Designing an antibody Fv against an HMA domain-containing protein from Pseudomonadota

Target sequence: MTTLTIPDMHCGKCRASVEAALRGLEQVRDVCFDAEARLAHVIGDASDPTLIAVLNDIGFDAQIQP

Starting Fv, numbered sequentially along each chain (H: marks heavy-chain residues, L: light-chain residues, and target residues have no prefix): VH: QVQLVESGGGVVQPGGSLRLSCAASGFTFSKHSMHWVRQVPGKGLEWVAIIMRNGKQQYYADSVQGRFTISRDNSKKTLFLRMNSLRAEDTAVYYCAKLILLFSDEDYWGQGTLVTVSS VL: DIQMTQSPSTLSASVGDRVTITCRASQGVRTSLAWYQQKPGKAPKLLIYKASSLQSGVPSRFSGSGSGTEFTLTITSLQPEDFATYYCQQYNNGVTFGQGTKVEIK

Co-folded model of the target and the binder:
């Protein structure tokens, strides 16, 4: 499980866009969110750079949490 | 017109260092992750490194991890690759690139700069 | 890493021939696959993205197909300017290039 901090994920519309982008990756099996903390929990085999780059491509910065 | 222009290539002895630069123009540099891709003359393309658009995350191929450092200056629209502890197998043409991604339909490549690691 | 294997490594053809190059991925990449053309001394030029989408300015004799693990690039009537090396690249998980296919004049 990889946890991403996504500072600009302010609303349900932003979360829906982020979710669609992450689920578009074949190596992502599941995604769940903590909207208050601006976190996405990603389950699967997608690499850290792949996750961040996909979110950057749709206009969101992201950071891997240890 | 989009341009990526690499510089800083040259001949260096094994164990030496070089710093490559890539000047970007014609697109919003700060919105895109940037890559270095290299090619040994007469051989295939090898991905080297990525830096994310805000400059805070960097990832490297195993072959260069710990020896190379990718960086960027978004205010100067410039990408960098500092190469330390150079080896003969690092001899290649180095390309600065914005590569295609899942939601992207455009790529940009520079002309490349040659790095030769030779005694 | 996702390994990309191209076949053939070298292909001899004549002007006007139909040419097919295959790219196989070690893991599924859906349609996140690109094809590049490279001529000596030049940077790679993008031909196809998303497995089958033709890049702007690329002649319609180029086409791509496939999804998952098997992909093809087809040139339906080879022109003199098409003698080059072709690379596939996956971008579904990291970035990996195929080893290349050199298309040579017969």
């Amino acid at each position: 499980m990889t946890t991403l901090t996504i500072p600009d994920m302010h609303c349900g519309k932003c979360r829906a866009s982020v979710e669609a982008a992450l689920r578009g990756l074949e190596q992502v099996r599941d995604v769940c969110f903590d909207a208050e903390a601006r976190l996405a929990h990603v389950i699967g085999d997608a690499s850290d750079p792949t996750l961040i780059a996909v979110l950057n491509d749709i206009g969101f910065d992201a950071q891997i949490q240890p | 017109q989009v341009q990526l222009v690499e510089s800083g290539g040259g001949v260096v002895q094994p164990g030496g260092s070089l710093r490559l630069s890539c000047a970007a123009s014609g697109f919003t540099f700060s919105k895109h992750s940037m890559h270095w891709v290299r090619q040994v003359p007469g051989k295939g393309l090898e991905w080297v490194a990525i830096i994310m658009r805000n400059g805070k995350q960097q990832y490297y191929a195993d072959s260069v991890q710990g020896r190379f450092t990718i960086s960027r200056d978004n205010s100067k629209k410039t990408l960098f690759l500092r190469m330390n502890s150079l080896r003969a197998e690092d001899t290649a043409v180095y390309y600065c690139a914005k590569l295609i991604l899942l939601f992207s339909d455009e790529d940009y490549w520079g002309q490349g700069t040659l790095v030769t690691v030779s005694s | 890493d996702i390994q990309m294997t191209q076949s053939p490594s070298t292909l001899s053809a004549s002007v006007g021939d139909r040419v097919t190059i295959t790219c196989r991925a070690s893991q599924g990449v859906r349609t996140s696959l690109a094809w590049y053309q490279q001529k000596p001394g030049k940077a790679p030029k993008l031909l196809i993205y998303k497995a089958s989408s033709l890049q702007s300015g690329v002649p319609s004799r180029f086409s791509g197909s496939g999804s998952g693990t098997e992909f093809t690039l087809t040139i339906t009537s080879l022109q003199p300017e098409d003698f080059a090396t072709y690379y596939c690249q996956q971008y579904n998980n990291g970035v990996t290039f195929g080893q290349g296919t050199k298309v040579e004049i017969k």

All structures and outcomes here are computed predictions, and none has been measured in a laboratory.

Step 1. Two substitutions come together, H:Ser33 to Pro in CDR-H1 and H:Lys56 to Asn in CDR-H2. Neither original residue keeps steady contact with the target. Binding is predicted to deteriorate sharply versus the parent, the best design so far, which is therefore retained. The variant cannot be placed reliably on the target. A change in loop shape is conceivable, but this step cannot assign the loss to either substitution.

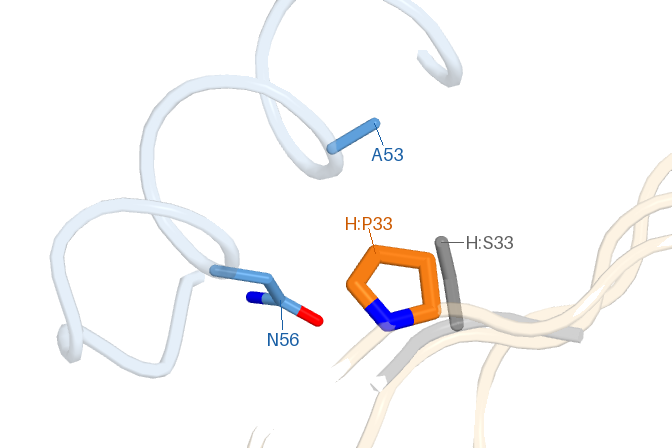
H:Ser33 to Pro near target Ala53 and Asn56, with the old side chain gray, the new one orange and target residues blue. Dashes in these pictures mark polar contacts in a single prediction; the discussion ignores those that don't recur across predictions.

Step 2. The substitution is L:Arg30 to Met, in CDR-L1. The arginine hydrogen-bonds to the backbone of Gly24, lies against Glu26 and bonds to it through its own backbone. With methionine, the binder is expected to bind far less tightly, and the parent stays. No dependable arrangement of the complex emerges. Methionine has similar length but no charge or side-chain donors, which this polar, acidic patch probably needs.

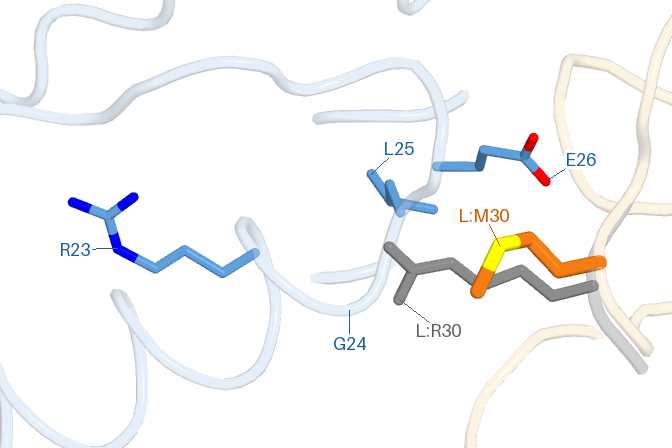
L:Arg30 to Met, laid onto the earlier design's pose, with target Arg23, Gly24, Leu25 and Glu26.

Step 3. H:Lys56 to Asn is paired with L:Asn92 to Gly, in CDR-L3. The lysine has no lasting target contact, while L:Asn92 grazes Gly24 through Gln27 and Thr50. In the prediction, the pair seems to help binding, and both substitutions enter the parent. H:Asn56 remains unengaged, and L:Gly92 only brushes Leu25, Gln27 and Thr50. Glycine may relieve crowding, though neither change is tested alone.

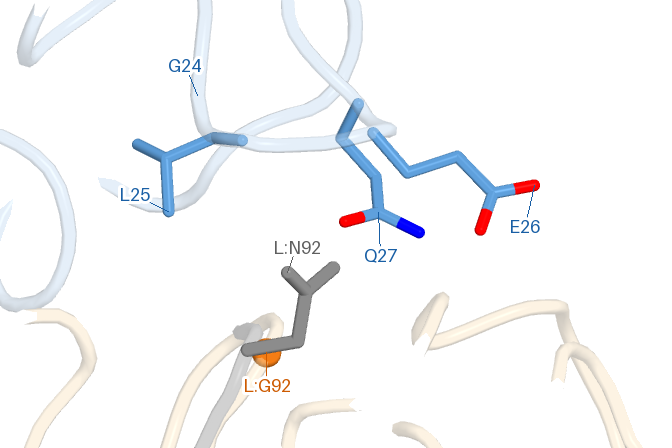
L:Asn92 to Gly beside target Gly24, Leu25, Glu26 and Gln27.

Step 4. Next is H:Asn54 to Leu, in CDR-H2, where the asparagine just reaches Asp61. Predicted binding deteriorates versus the parent, and the leucine is dropped. It rests against Asp61, while H:Arg53 loses its packing with Gly59 and H:Gln57 trades contact with Ile52 for Gln63. A hydrocarbon side chain is a poor partner for a carboxylate, and it apparently disturbs its neighbours too.

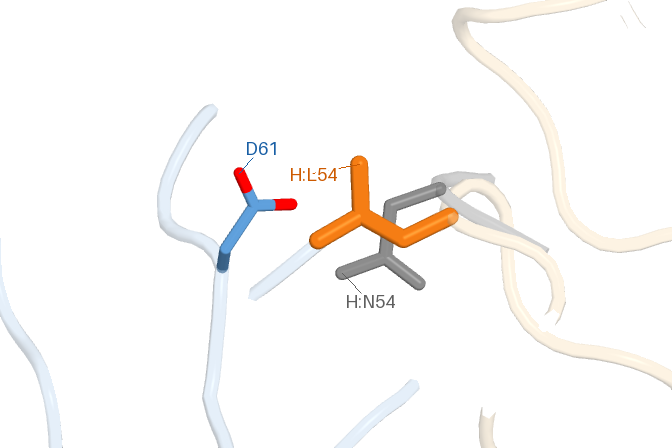
H:Asn54 to Leu beside target Asp61.

Step 5. H:Arg53 to Val comes with L:Gly92 to Ser. The arginine, in CDR-H2, lies against Asn56 and Gly59, hydrogen-bonds to the Gly59 backbone and forms a salt bridge with Asp61. The glycine lightly touches Leu25, Gln27 and Thr50. With this pair, the binder is expected to bind much less tightly, so neither is kept. Valine reaches only Asn56, serine gains a hydrogen bond to Gln27, and several other contacts shift. The lost arginine interactions are the likelier cause, but serine may contribute.

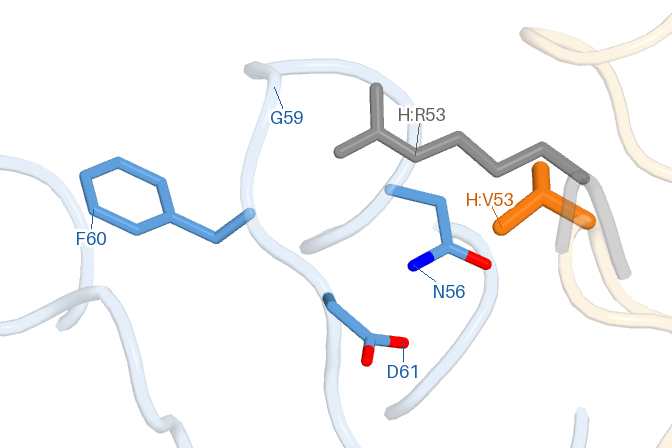
H:Arg53 to Val with target Asn56, Gly59, Phe60 and Asp61.

Step 6. H:Arg53 to Ser is combined with L:Val29 to Thr, in CDR-L1. The arginine spans Asn56, Gly59 and Asp61, and the valine's backbone bonds to Glu26. Modelling suggests the combination hurts binding badly, and the parent stands. Threonine preserves the backbone bond, whereas serine bonds to Asn56 and loses Gly59 and Asp61. Suspicion again falls on H:53, where a short polar group seems no replacement for a long, charged one.

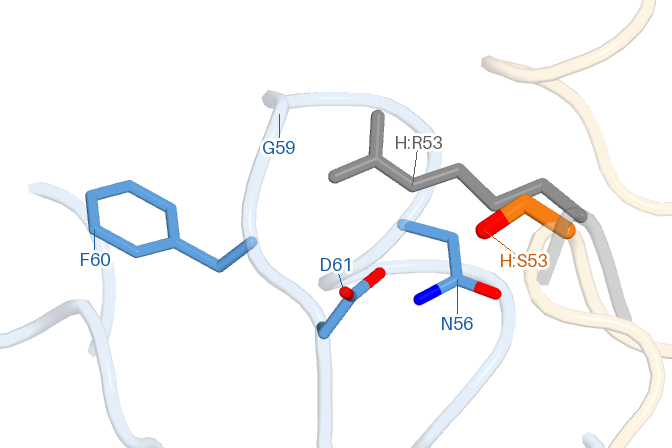
H:Arg53 to Ser with target Asn56, Gly59, Phe60 and Asp61.

Step 7. Consider L:Asn93 to Asp, in CDR-L3. The asparagine contacts Gln27 and Ala46, and hydrogen-bonds to the Asp45 and Ser47 backbones and the Ser47 and Thr50 side chains. Predicted binding holds steady, so the parent keeps asparagine. Aspartate retains the bonds to Ser47 and Thr50 and gives up the rest. Those bonds, which either residue can accept, are probably the ones that matter.

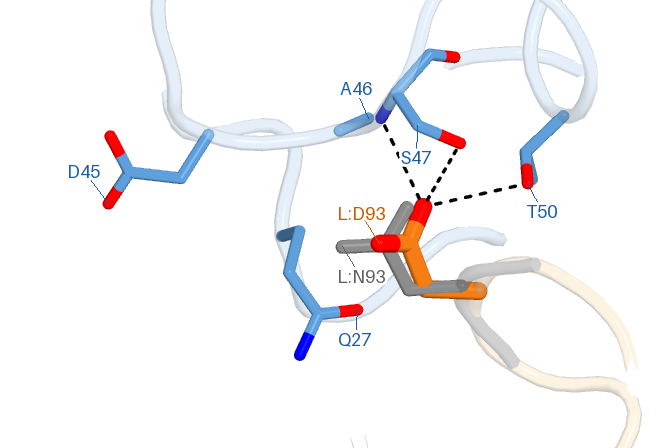
L:Asn93 to Asp among target Gln27, Asp45, Ala46, Ser47 and Thr50.

Step 8. The substitution is H:Phe103 to Lys, in CDR-H3. The ring lies against Ala21, Val54, Asp57 and Ile58, a mostly nonpolar helical surface. With lysine, the binder is expected to bind about as tightly, and the parent is unchanged. Lysine keeps contact with Ile58 and makes a backbone hydrogen bond to Asp57. That bond and its long aliphatic stem may offset the missing ring.

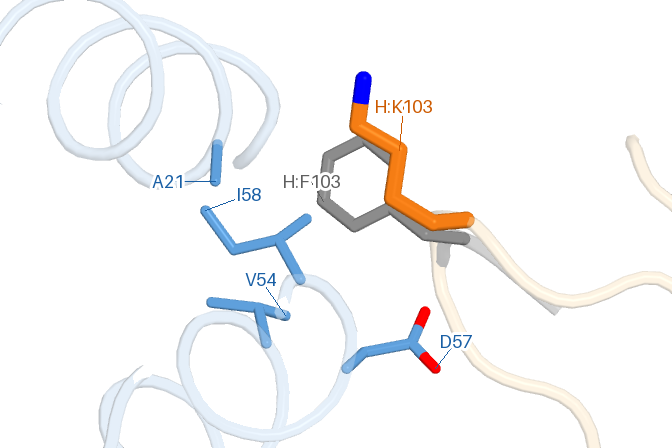
H:Phe103 to Lys with target Ala21, Val54, Asp57 and Ile58.

Step 9. Now take H:Gln57 to Ile, in CDR-H2. The glutamine leans on Ile52 and hydrogen-bonds to the Ala62 backbone. In the model, this seems to hurt binding severely, and it is discarded. Isoleucine still meets Ile52, but its side chain cannot hydrogen-bond. H:Tyr59 also loses Ile52 and L:Asn93 its bond to Thr50, although H:Leu101 gains contact with Ala53. Nonpolar contact alone appears insufficient here.

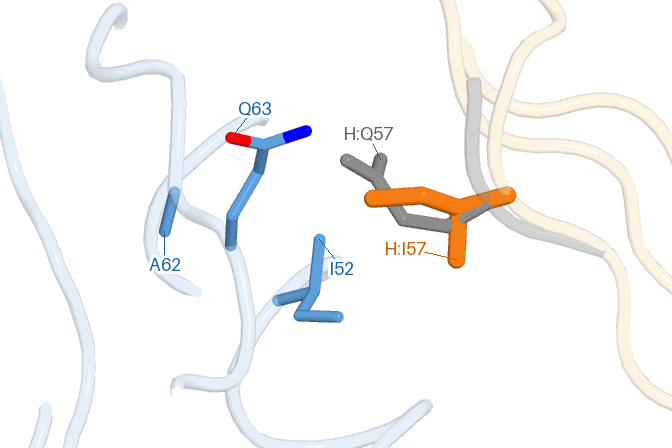
H:Gln57 to Ile with target Ile52, Ala62 and Gln63.

Step 10. L:Gly92 to Arg puts a long side chain where glycine skims Leu25, Gln27 and Thr50. Computed binding deteriorates steeply versus the parent, so glycine stays. The prediction finds no trustworthy placement for the variant. Arginine probably needs more room than this spot offers, consistent with the gain that accompanied glycine in step 3.

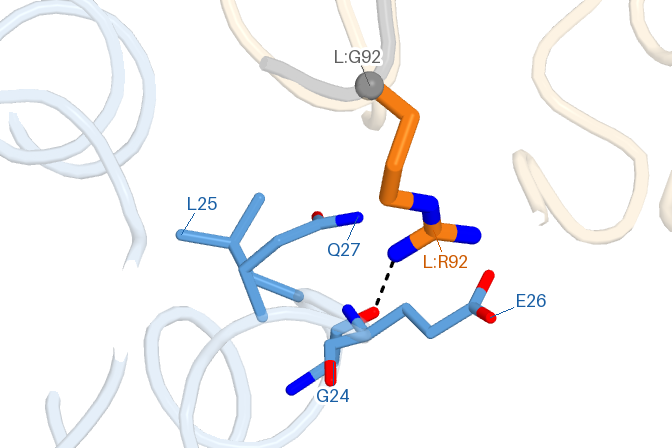
L:Gly92 to Arg beside target Gly24, Leu25, Glu26 and Gln27.

Step 11. H:Gln57 to Asp again replaces the residue linking Ile52 and the Ala62 backbone. With aspartate, the binder is expected to bind far more weakly, and glutamine is retained. The Ile52 contact survives, but the Ala62 bond disappears and H:Arg53 lets go of Gly59. Both aspartate and isoleucine lack glutamine's reach and its amide donor, which plausibly explains both losses.

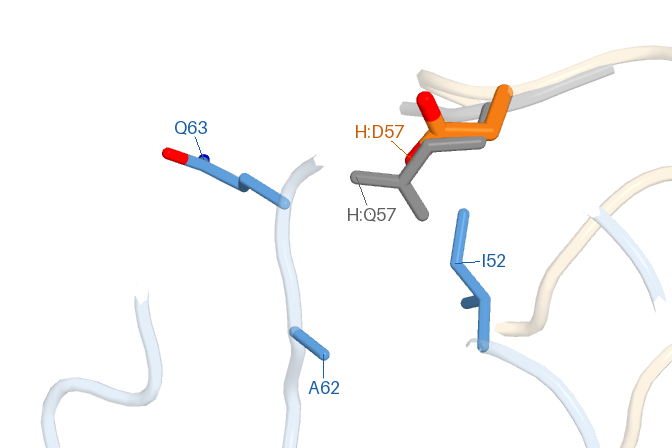
H:Gln57 to Asp with target Ile52, Ala62 and Gln63.

Step 12. The substitution is H:Leu101 to Gly, in CDR-H3, where the leucine sits against Asp57. The prediction suggests that it helps binding, and glycine joins the parent. It makes only faint contact with Asp57, so no new interaction explains the gain. Removing a hydrophobic group from beside a carboxylate may help, as may extra freedom in the loop.

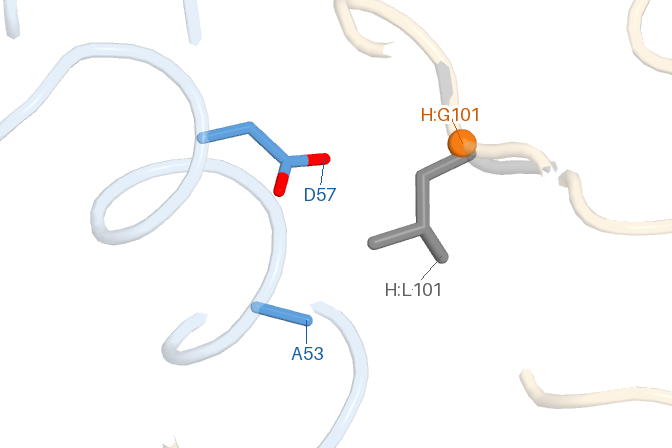
H:Leu101 to Gly near target Ala53 and Asp57.

Step 13. H:Arg53 to Phe is made alone, replacing the arginine that contacts Asn56, bonds to Gly59 and pairs with Asp61. Binding is predicted to deteriorate greatly, and the parent keeps arginine. The ring touches Asn56 and Asp61, and H:Asn54 gains a hydrogen bond to Asp61, but the salt bridge and the Gly59 bond are gone. Valine, serine and phenylalanine all lose these two interactions, so charge and hydrogen bonding probably matter more than bulk.

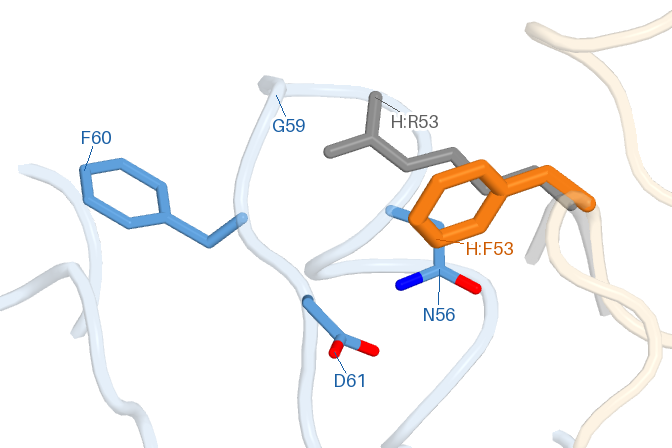
H:Arg53 to Phe with target Asn56, Gly59, Phe60 and Asp61.

Step 14. H:Ser33 to Pro returns, this time alone. In the present parent, the serine grazes Ala53 and Asn56. With proline, the binder is expected to bind more tightly, and the substitution is carried forward. The ring nestles against both residues, probably improving the fit to this helix. H:Arg53 gains a backbone bond to Asn56, H:Asn54 settles against Asp61, and H:Ser104 against Asp57. This variant differs from that of step 1 only by L:Gly92 and H:Gly101, so proline's effect appears to depend on its background.

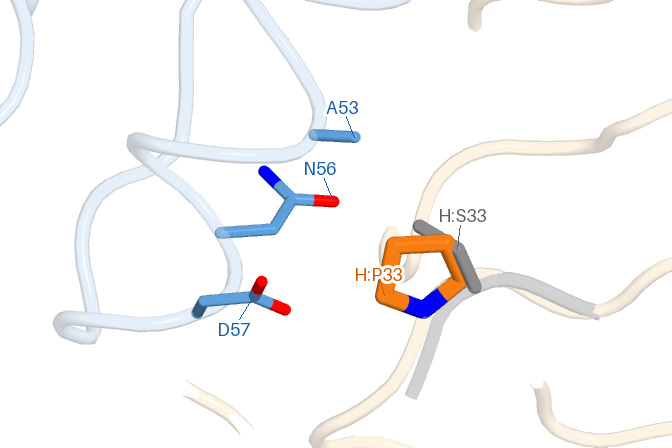
H:Ser33 to Pro with target Ala53, Asn56 and Asp57.

Step 15. Next comes H:Lys31 to Arg, in CDR-H1, where the lysine has only marginal contact with Asn56. In the model it seems binding-neutral, and lysine stays. Arginine is just as marginal, so exchanging one positive side chain for another at the rim presumably changes little.

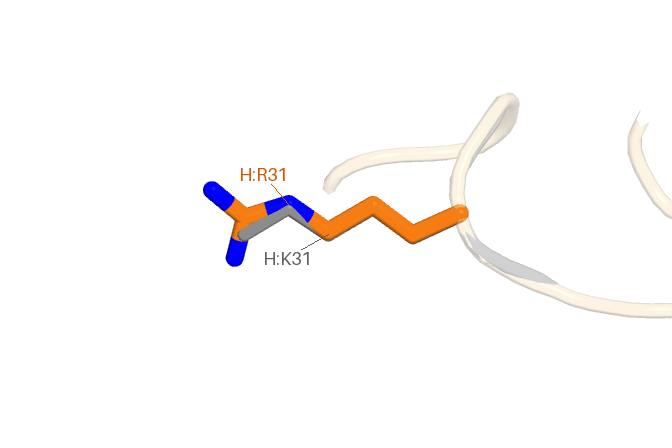
H:Lys31 to Arg, with no target residue close enough to be drawn.

Step 16. H:Phe103 to Ile accompanies L:Gly28 to Tyr, in CDR-L1. The phenylalanine covers Ala21, Val54 and Ile58, and the glycine's backbone bonds to Gln27. Predicted binding deteriorates versus the parent, and neither is adopted. Isoleucine keeps the ring's partners and adds Asp57, while tyrosine keeps the Gln27 bond and lies against Glu26. L:Arg30 gains a salt bridge to Glu26 but loses its bond to the Arg23 backbone. L:Val29 loses its Glu26 bond, and H:Leu102 its contact with Gly24. The additions apparently fail to offset these losses, and neither substitution can be singled out.

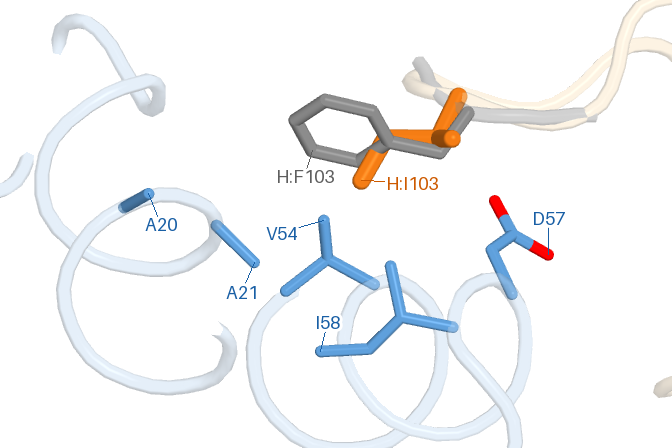
H:Phe103 to Ile with target Ala20, Ala21, Val54, Asp57 and Ile58.

Step 17. L:Gly28 to Arg adds a charged side chain to the residue whose backbone bonds to Gln27. With arginine, the binder is expected to bind just as tightly, so glycine remains. Arginine keeps that bond and forms a salt bridge with Glu26, but L:Val29 and L:Arg30 both lose their backbone bonds to Glu26. The gain and losses seem to cancel.

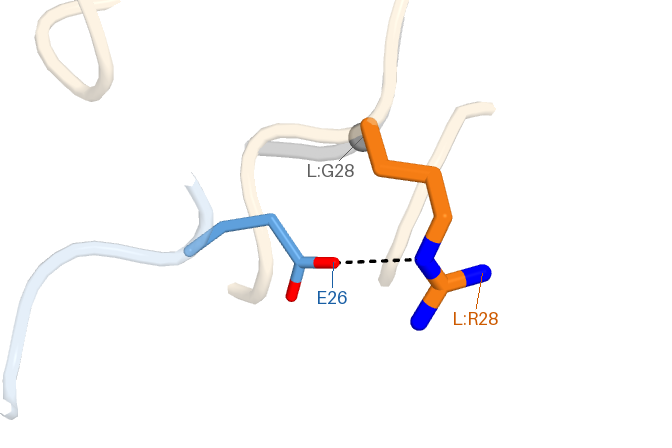
L:Gly28 to Arg beside target Glu26.

The best design is the one from step 14, carrying H:Ser33 to Pro, H:Lys56 to Asn, H:Leu101 to Gly and L:Asn92 to Gly. Its interface is modelled with confidence, and it is predicted to bind far better than the starting Fv.

Final sequence: VH: QVQLVESGGGVVQPGGSLRLSCAASGFTFSKHPMHWVRQVPGKGLEWVAIIMRNGNQQYYADSVQGRFTISRDNSKKTLFLRMNSLRAEDTAVYYCAKLIGLFSDEDYWGQGTLVTVSS VL: DIQMTQSPSTLSASVGDRVTITCRASQGVRTSLAWYQQKPGKAPKLLIYKASSLQSGVPSRFSGSGSGTEFTLTITSLQPEDFATYYCQQYGNGVTFGQGTKVEIK

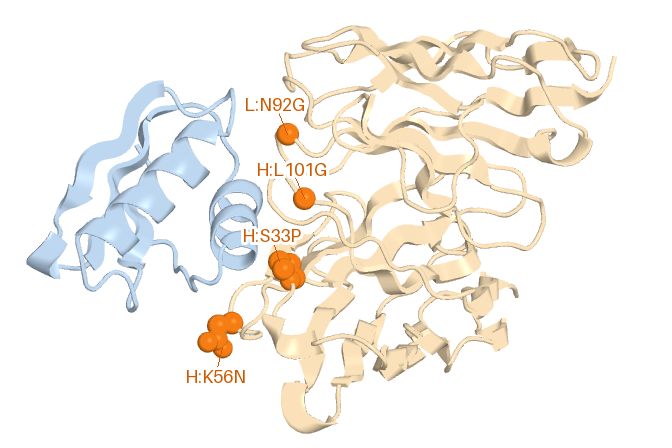
The whole final complex, with the target pale blue, the binder pale orange and side chains that differ from the start as orange spheres.

For this target, the predictions favor long hydrogen-bond donors at three positions: arginine at H:53 for Gly59 and Asp61, glutamine at H:57 for the Ala62 backbone, and arginine at L:30 for Arg23, Gly24 and Glu26. At L:93, either asparagine or aspartate can engage Ser47 and Thr50.

The modelled nonpolar contacts come from H:Met52 and H:Tyr59 around Pro49 and Ile52, and from H:Leu102 and H:Phe103 around Val54. Of these, only H:103 was varied, and it tolerates lysine. The predictions also favor glycine at L:92 and H:101 and, in that background, proline at H:33 against Ala53 and Asn56.

They argue against stripping the three donors, putting arginine at L:92, or setting leucine against the carboxylates of Asp57 and Asp61. A new contact, even a salt bridge, brings no predicted benefit here when it displaces existing backbone hydrogen bonds.